Researcher: The target is the quinol monooxygenase YgiN from Eubacteriales: MIIDLIKFTAKTDCIDSAIRAMKTQTAQNRRDEGCLMSHVFQSGRNPAELYMLLGWENREALEKHLAAPHDAEFRADMDDKIAGPPEFFDWTQLV

The starting nanobody, numbered sequentially along its chain, is: EVQLVESGGGLVQAGGSLRLSCAASGSTFGTLVSGWYRQAPGKQRVVVASITPSGISGYSNSVKGRFTISRDNAKNTVYLQMNSLKPEDTAVYYCWLLKEGWETYWGQGTQVTVSS

Computed backbone of the complex, before any changes:
């Protein structure tokens, strides 16, 4: 399983709209072939810090997701709602 | 730094065809997802098509079956073959390149005008 963790820092006045965009993307991700998990989390200490956790069956599933129109639409929708570039984490599942 | 130059736009009658090209500068083109957006006057930019380094492509519903995206990694070029063109396809077409999952590079655009 390929794990993809992404941290978004929303602009203070865009937290609710960023959450809404991420919820929409999560629902669409779960329909992508080979999506094993898609979850959104909000930091309890800083409500502007939002996380998306994705799991893909293999590299081909991840590439199909990256080519999907809804992924390009999500990036365009989020771009004016975040305070800076998202942080990407390359993780390997150990257990 | 990556620079993108679109070409191949123009005026065409409905039902006609055009082939757009996007040349990228930079040695990393072959590892990056690429695609096309379009923007009609007074409207928001919308997704047209995208293609992965391995050649997996995706299309918006409005162009599926009429447009074909392809790439030539040796030439650092992505193409959009547009067939059965309709007046609603009239827009400025922008090539894009996705670096590191989010950072997007854009060209200046090429005008496509479809007359009825």
């Amino acid at each position: 399983m390929i794990i993809d963790l992404i941290k978004f820092t929303a602009k203070t006045d865009c937290i609710d709209s960023a959450i809404r965009a991420m919820k929409t993307q999560t629902a669409q991700n779960r329909r992508d072939e080979g999506c094993l998990m898609s979850h959104v989390f909000q930091s309890g200490r800083n409500p502007a810090e939002l996380y998306m956790l994705l799991g893909w069956e293999n590299r081909e599933a991840l590439e199909k997701h990256l080519a999907a129109p809804h992924d390009a639409e999500f990036r365009a929708d989020m771009d004016d709602k975040i305070a800076g570039p998202p942080e990407f984490f390359d993780w390997t599942q150990l257990v | 730094e990556v620079q993108l130059v679109e070409s191949g736009g123009g005026l065409v009658q409905a039902g006609g065809s055009l082939r757009l090209s996007c040349a990228a500068s930079g040695s990393t083109f072959g590892t990056l997802v690429s695609g096309w957006y379009r923007q009609a006057p007074g409207k928001q930019r919308v997704v047209v098509a995208s293609i992965t380094p391995s050649g997996i492509s995706g299309y918006s519903n409005s162009v599926k079956g009429r447009f074909t995206i392809s790439r030539d990694n040796a030439k650092n070029t992505v193409y959009l073959q547009m067939n059965s063109l309709k007046p609603e396809d009239t827009a400025v077409y922008y090539c894009w390149l996705l670096k590191e999952g989010w950072e997007t590079y854009w060209g200046q655009g090429t005008q496509v005008t479809v007359s009825s």

Modeller: All structures and binding outcomes here are computed, not measured.

Researcher: The first swap is Val33→Leu in the binder's CDR1, where valine packs against target Leu66. Would this variant be preferred?

Modeller: Yes, it is predicted to bind better and becomes the working design. Leucine keeps that contact, perhaps filling the space better, while binder Ile56 gains contact with target Glu63.

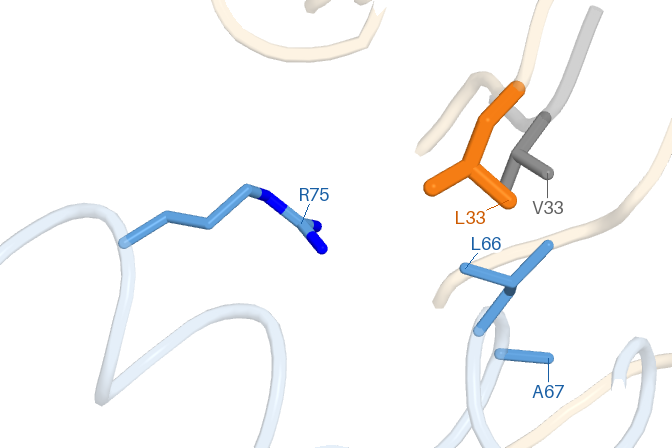
Val33→Leu near target Leu66, Ala67 and Arg75, with the old side chain gray, the new orange and target residues blue. Dashes in these pictures mark polar contacts in a single prediction; the text follows the consensus of the predictions, so the two can differ.

Researcher: Is Thr52→Ile with Leu98→Asn deleterious? Thr52 in CDR2 hydrogen-bonds to target Glu63, and Leu98 in CDR3 rests against target Arg75.

Modeller: Yes, predicted binding falls sharply. Ile52 adds nonpolar contacts but cannot hydrogen-bond, and Asn98 only grazes Arg75. Either loss could be responsible.

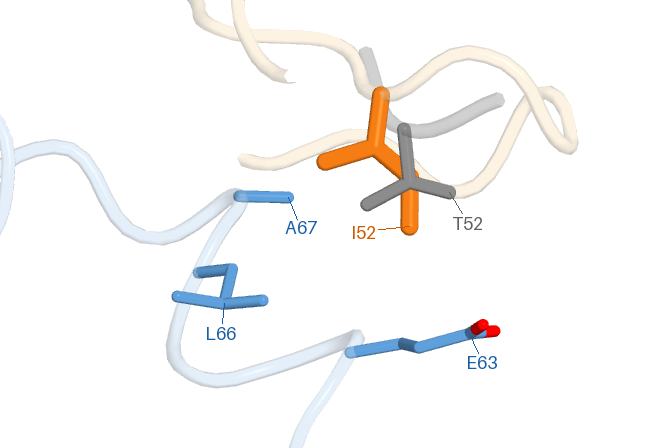
Thr52→Ile beside target Glu63, Leu66 and Ala67.

Researcher: Could Ser57→Thr with Glu100→Pro boost binding? Ser57 in CDR2 brushes target Ala67, and Glu100 in CDR3 brushes target Phe88.

Modeller: No, predicted binding stays level, so neither is kept. Thr57 remains peripheral and Pro100 makes no lasting contact. Binder Trp102 loses a hydrogen bond to target Asp79, apparently at little cost.

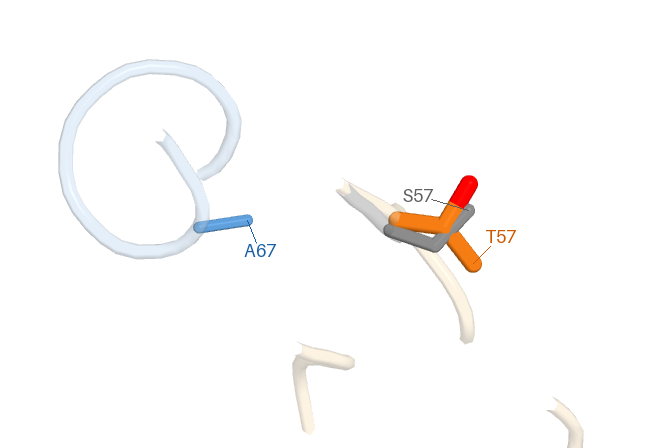
Ser57→Thr beside target Ala67.

Researcher: Leu33→Phe with Leu98→Phe, replacing the leucines against target Leu66 and Arg75: keep or toss?

Modeller: Toss; predicted binding is far worse. No reliable bound arrangement emerges. One or both rings may be too bulky.

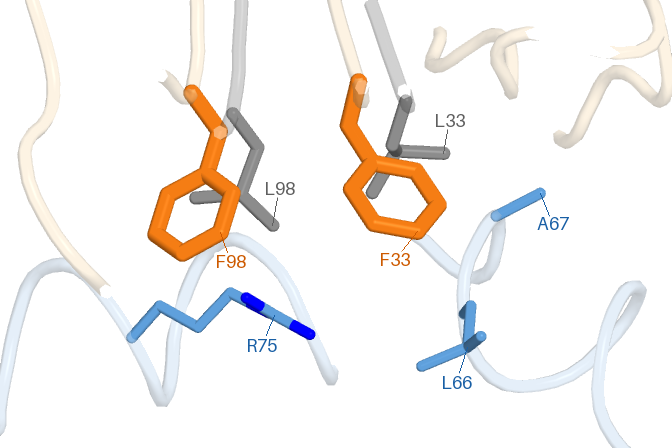
Leu33→Phe and Leu98→Phe near target Leu66, Ala67 and Arg75.

Researcher: Ser50 in CDR2 sits against target Ala67. Would Ser50→Phe be preferred over the working design?

Modeller: No, the working design is predicted to bind far better. The variant's placement is uncertain, plausibly because a ring cannot fit where serine lies close to the target.

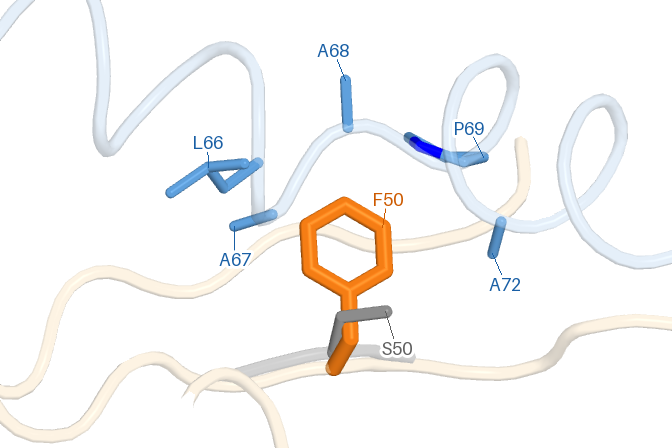
Ser50→Phe overlaid on the earlier design's pose, near target Leu66, Ala67, Pro69 and Ala72.

Researcher: Is Leu32→Ser with Gly101→Ala deleterious? Leu32 in CDR1 has no stable target contact, and Gly101 in CDR3 skims target Arg75 and Phe88.

Modeller: No, the pair is predicted to help, and both join the working design. Ala101 settles against Phe88, while Ser32 stays out of contact. The added methyl may contribute, but this step cannot separate the swaps.

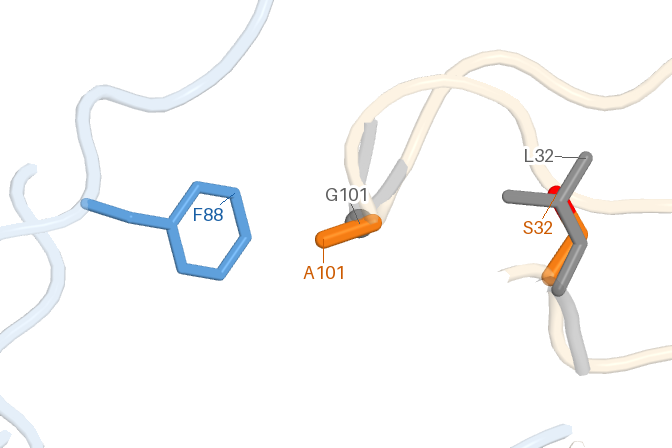
Gly101→Ala and Leu32→Ser, with target Phe88.

Researcher: Could Gly30→Asn, at a CDR1 position with no regular target contact, strengthen binding?

Modeller: No, predicted binding is about the same, so glycine stays. Asparagine finds no partner either. Binder Trp102 loses its packing with target Phe88, without evident penalty.

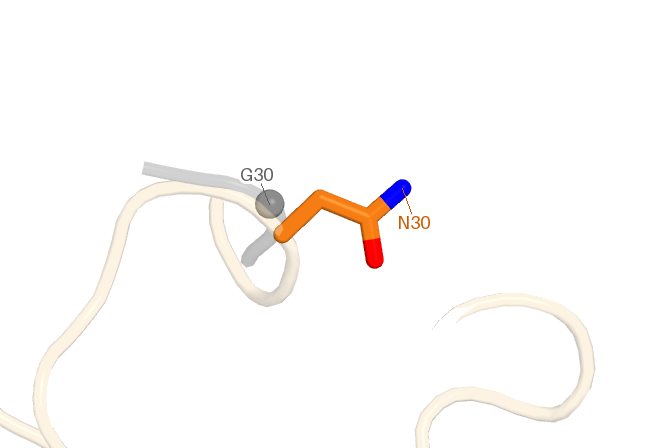
Gly30→Asn, with no target residue close enough to draw.

Researcher: Tyr59 in CDR2 grazes target Pro69, and Leu98 lies against target Arg75. Tyr59→Arg with Leu98→Tyr: keep or toss?

Modeller: Toss; computed binding drops steeply. Both new residues retain those contacts, but binder Trp102 loses target Met78, Asp79 and Ile82. The larger residue at 98 may displace the tryptophan, though Arg59 could also contribute.

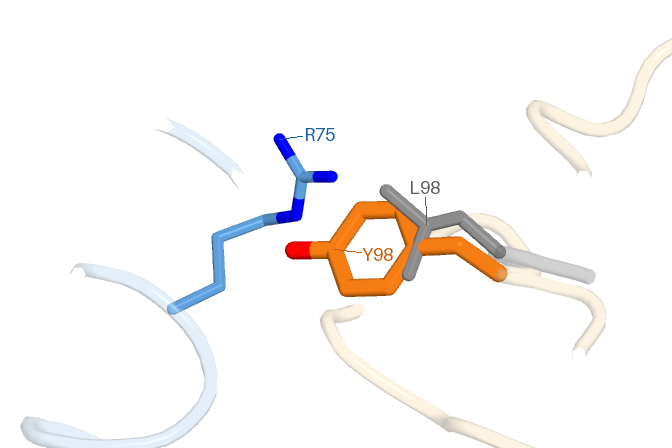
Leu98→Tyr beside target Arg75.

Researcher: Would Ser57→Ala be preferred, where serine only brushes target Ala67?

Modeller: No, neither is predicted to bind better, and serine stays. Alanine makes the same glancing contact, suggesting the hydroxyl matters little.

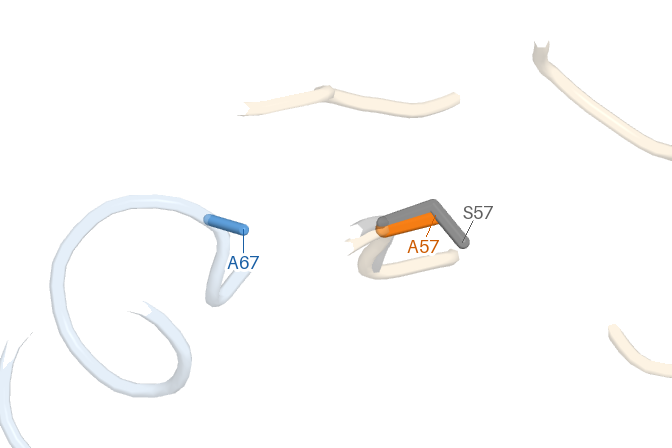
Ser57→Ala beside target Ala67.

Researcher: Ile56 in CDR2 nestles against target Glu60, Glu63 and Lys64. Is Ile56→Leu deleterious?

Modeller: Yes, severely so in the prediction. Leucine holds only Glu63, and binder Thr52 loses its hydrogen bond to that glutamate. Isoleucine's branching near the backbone probably fits this helix surface and helps position the loop.

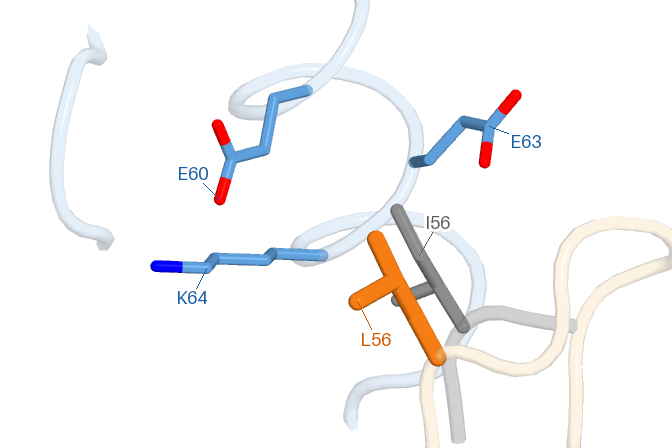
Ile56→Leu beside target Glu60, Glu63 and Lys64.

Researcher: Could Leu33→Pro with Tyr59→Lys boost binding? The leucine meets target Leu66, and the tyrosine skims target Pro69.

Modeller: No, predicted binding is greatly reduced, with no dependable docking position. Proline may distort the binder's backbone, but lysine's share is unknown.

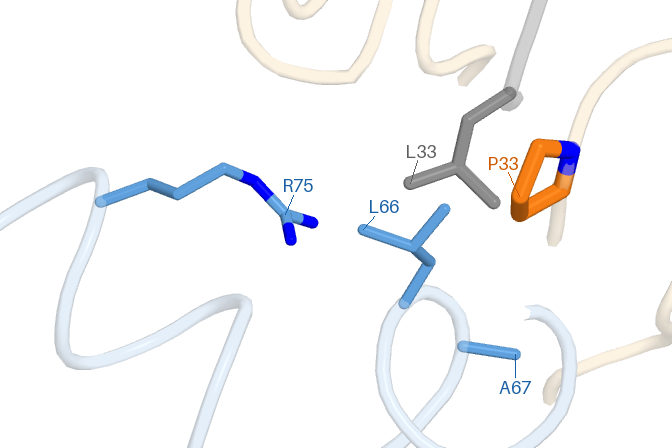
Leu33→Pro near target Leu66, Ala67 and Arg75.

Researcher: Ser54 in CDR2 hydrogen-bonds to target Glu63. Ser54→Val: keep or toss?

Modeller: Toss; predicted binding worsens greatly. Valine hardly reaches Glu63, and binder Ile56 and Trp102 lose target Glu60 and Phe88, respectively. Removing the hydroxyl that serves the glutamate is the likely cause.

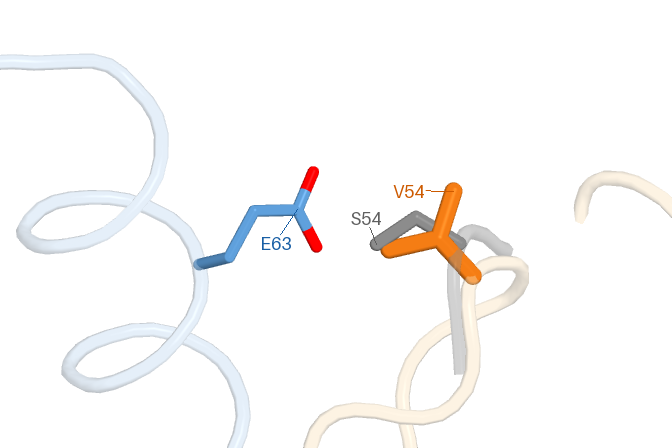
Ser54→Val beside target Glu63.

Researcher: Would Leu33→Met with Tyr59→Arg be preferred? The old residues lie against target Leu66 and lightly touch target Pro69, respectively.

Modeller: No, the working design is predicted to bind better. Both contacts persist, so they do not explain the decline.

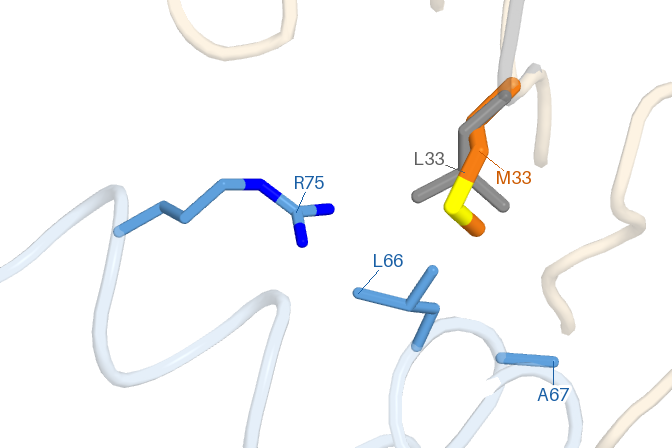
Leu33→Met near target Leu66, Ala67 and Arg75.

Researcher: In CDR3, Trp96 grazes target Arg75 and Leu98 presses against it. Is Trp96→Asn with Leu98→Ile deleterious?

Modeller: No, predicted binding improves greatly, and this becomes the working design. Ile98 keeps Arg75, while Asn96 has no consistent contact. Binder Tyr37, in the framework, trades a backbone hydrogen bond with target Ala72 for packing against it. Binder Leu33 and Ala101 loosen from target Leu66 and Phe88. These contacts do not explain the gain, and neither swap can be credited alone.

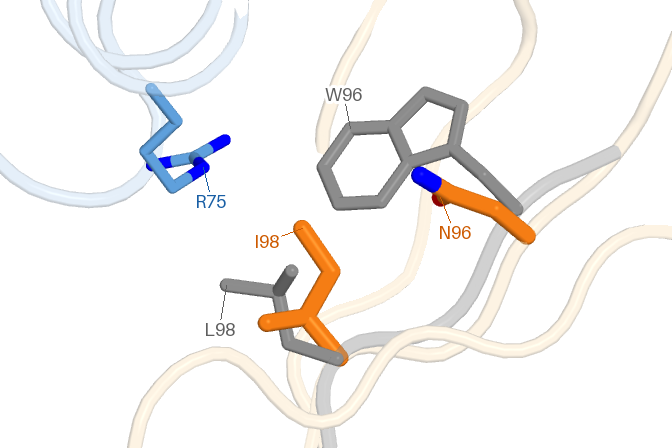
Leu98→Ile and Trp96→Asn, with target Arg75.

Researcher: Could Ile56→Arg boost binding, replacing the isoleucine against target Glu60, Glu63 and Lys64?

Modeller: No, predicted binding falls sharply, even though arginine forms a salt bridge with Glu60 and touches Glu63, Lys64 and Ala67. Binder Val47 and Ser50 lose target Ala72 and Ala67, respectively, while other contacts form. The long side chain probably shifts the fit, outweighing the charge pairing.

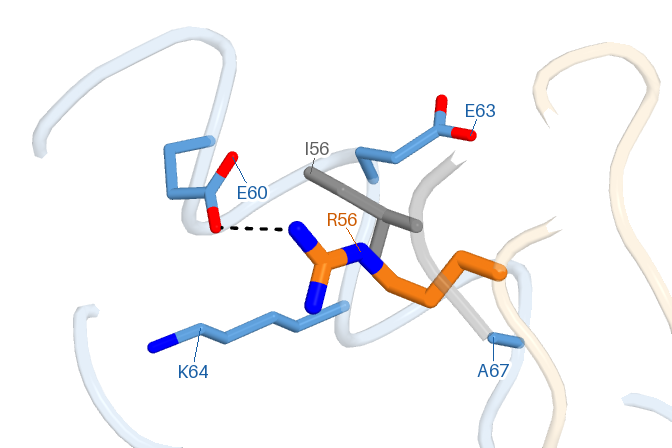
Ile56→Arg beside target Glu60, Glu63, Lys64 and Ala67.

Researcher: Leu33 now just brushes target Leu66 and Arg75. Trp102 in CDR3 sits among target Phe8, Phe74, Arg75, Met78, Ile82, Pro86 and Phe88. Leu33→Val with Trp102→Met: keep or toss?

Modeller: Toss; predicted binding is far worse, and the complex has no trustworthy arrangement. Methionine probably cannot fill that largely hydrophobic pocket, although valine also trailed leucine at 33 earlier.

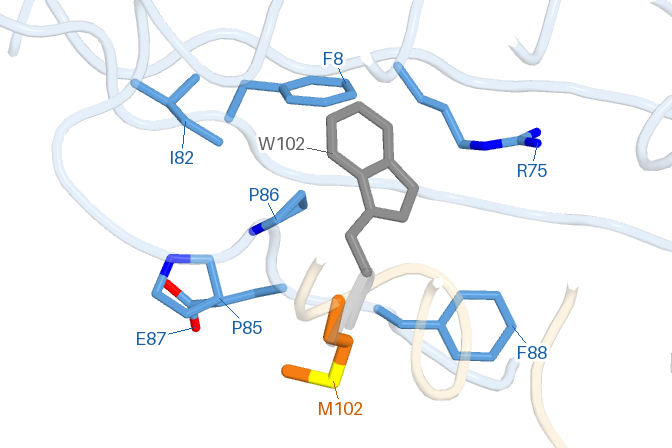
Trp102→Met near target Phe8, Arg75, Ile82, Pro86 and Phe88.

Researcher: Would Ser50→Tyr with Ser57→Asp be preferred? Ser50 rests on target Ala67, which Ser57 only skims.

Modeller: No, the working design is predicted to bind far better. The variant cannot be placed reliably. Crowding at 50 would match the phenylalanine result, though aspartate may add to the damage.

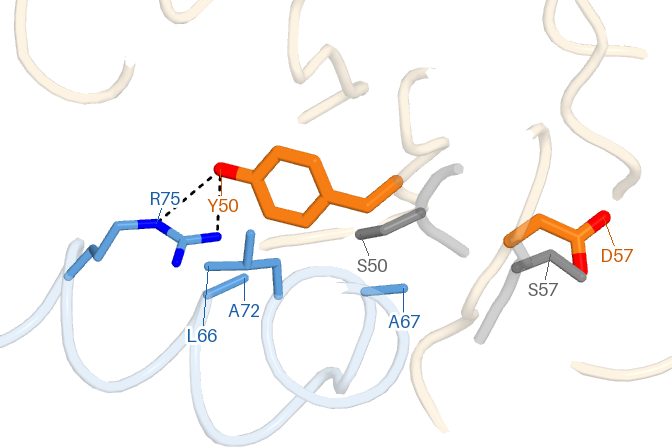
Ser50→Tyr and Ser57→Asp near target Leu66, Ala67, Ala72 and Arg75.

Researcher: Ala101 lightly touches target Pro85, Pro86 and Phe88. Is Ala101→Gly deleterious?

Modeller: No, it is predicted to be neutral, and alanine stays. Glycine makes the same faint contacts, so the methyl seems dispensable in this design.

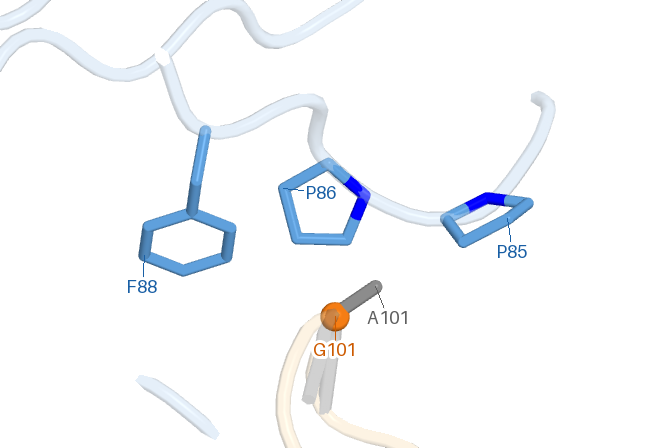
Ala101→Gly beside target Pro85, Pro86 and Phe88.

Researcher: Could Leu33→Tyr with Ser54→Asn boost binding? Leu33 grazes target Leu66 and Arg75, and Ser54 hydrogen-bonds to target Glu63.

Modeller: No, predicted binding is much weaker, with no convincing bound position. Tyrosine may crowd the interface, or asparagine may miss serine's hydrogen-bond geometry.

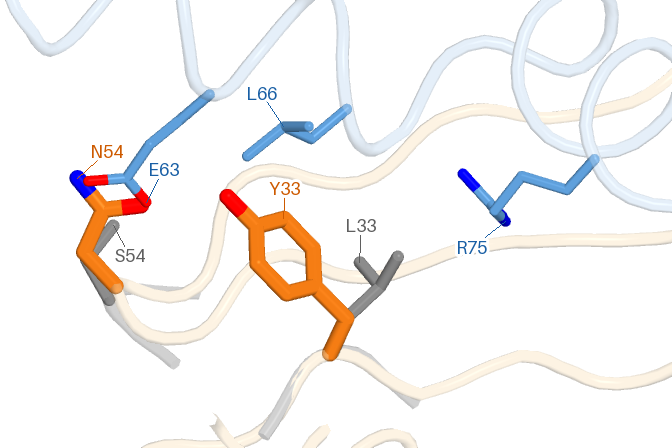
Leu33→Tyr and Ser54→Asn overlaid on the earlier design's pose, near target Glu63, Leu66 and Arg75.

Researcher: Which design is best overall?

Modeller: The one carrying Leu32→Ser, Val33→Leu, Trp96→Asn, Leu98→Ile and Gly101→Ala. It is predicted to bind far better than the start, with a confidently modelled interface: EVQLVESGGGLVQAGGSLRLSCAASGSTFGTSLSGWYRQAPGKQRVVVASITPSGISGYSNSVKGRFTISRDNAKNTVYLQMNSLKPEDTAVYYCNLIKEAWETYWGQGTQVTVSS

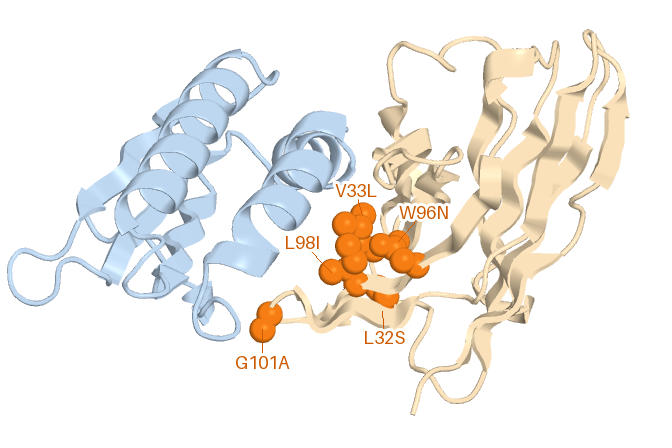
The final complex, with the target pale blue, the binder pale orange and side chains changed from the start as orange spheres.

Researcher: What does this target want from a binder?

Modeller: The predictions favor a large aromatic, Trp102, in the target pocket lined by Phe8, Phe74, Met78, Ile82, Pro86 and Phe88. They favor small hydroxyl residues, Thr52 and Ser54, hydrogen-bonding to target Glu63, with Ile56 fitted alongside. Binder position 50 should stay small against target Ala67, while framework Tyr37 and Val47 cover target Ala72, with Val47 also meeting Pro69.

Leucine fares best at binder position 33, and isoleucine at 98 against target Arg75, though Ile98 is seen only together with Asn96. Binder positions 30, 57, 100 and 101 tolerate some change.

The predictions argue against rings at 50, leucine or arginine at 56, and losing the hydroxyl at 54. On evidence from paired swaps only, they also disfavor aromatics at 33 or 98, positive residues at 59, and replacing Thr52 or Trp102.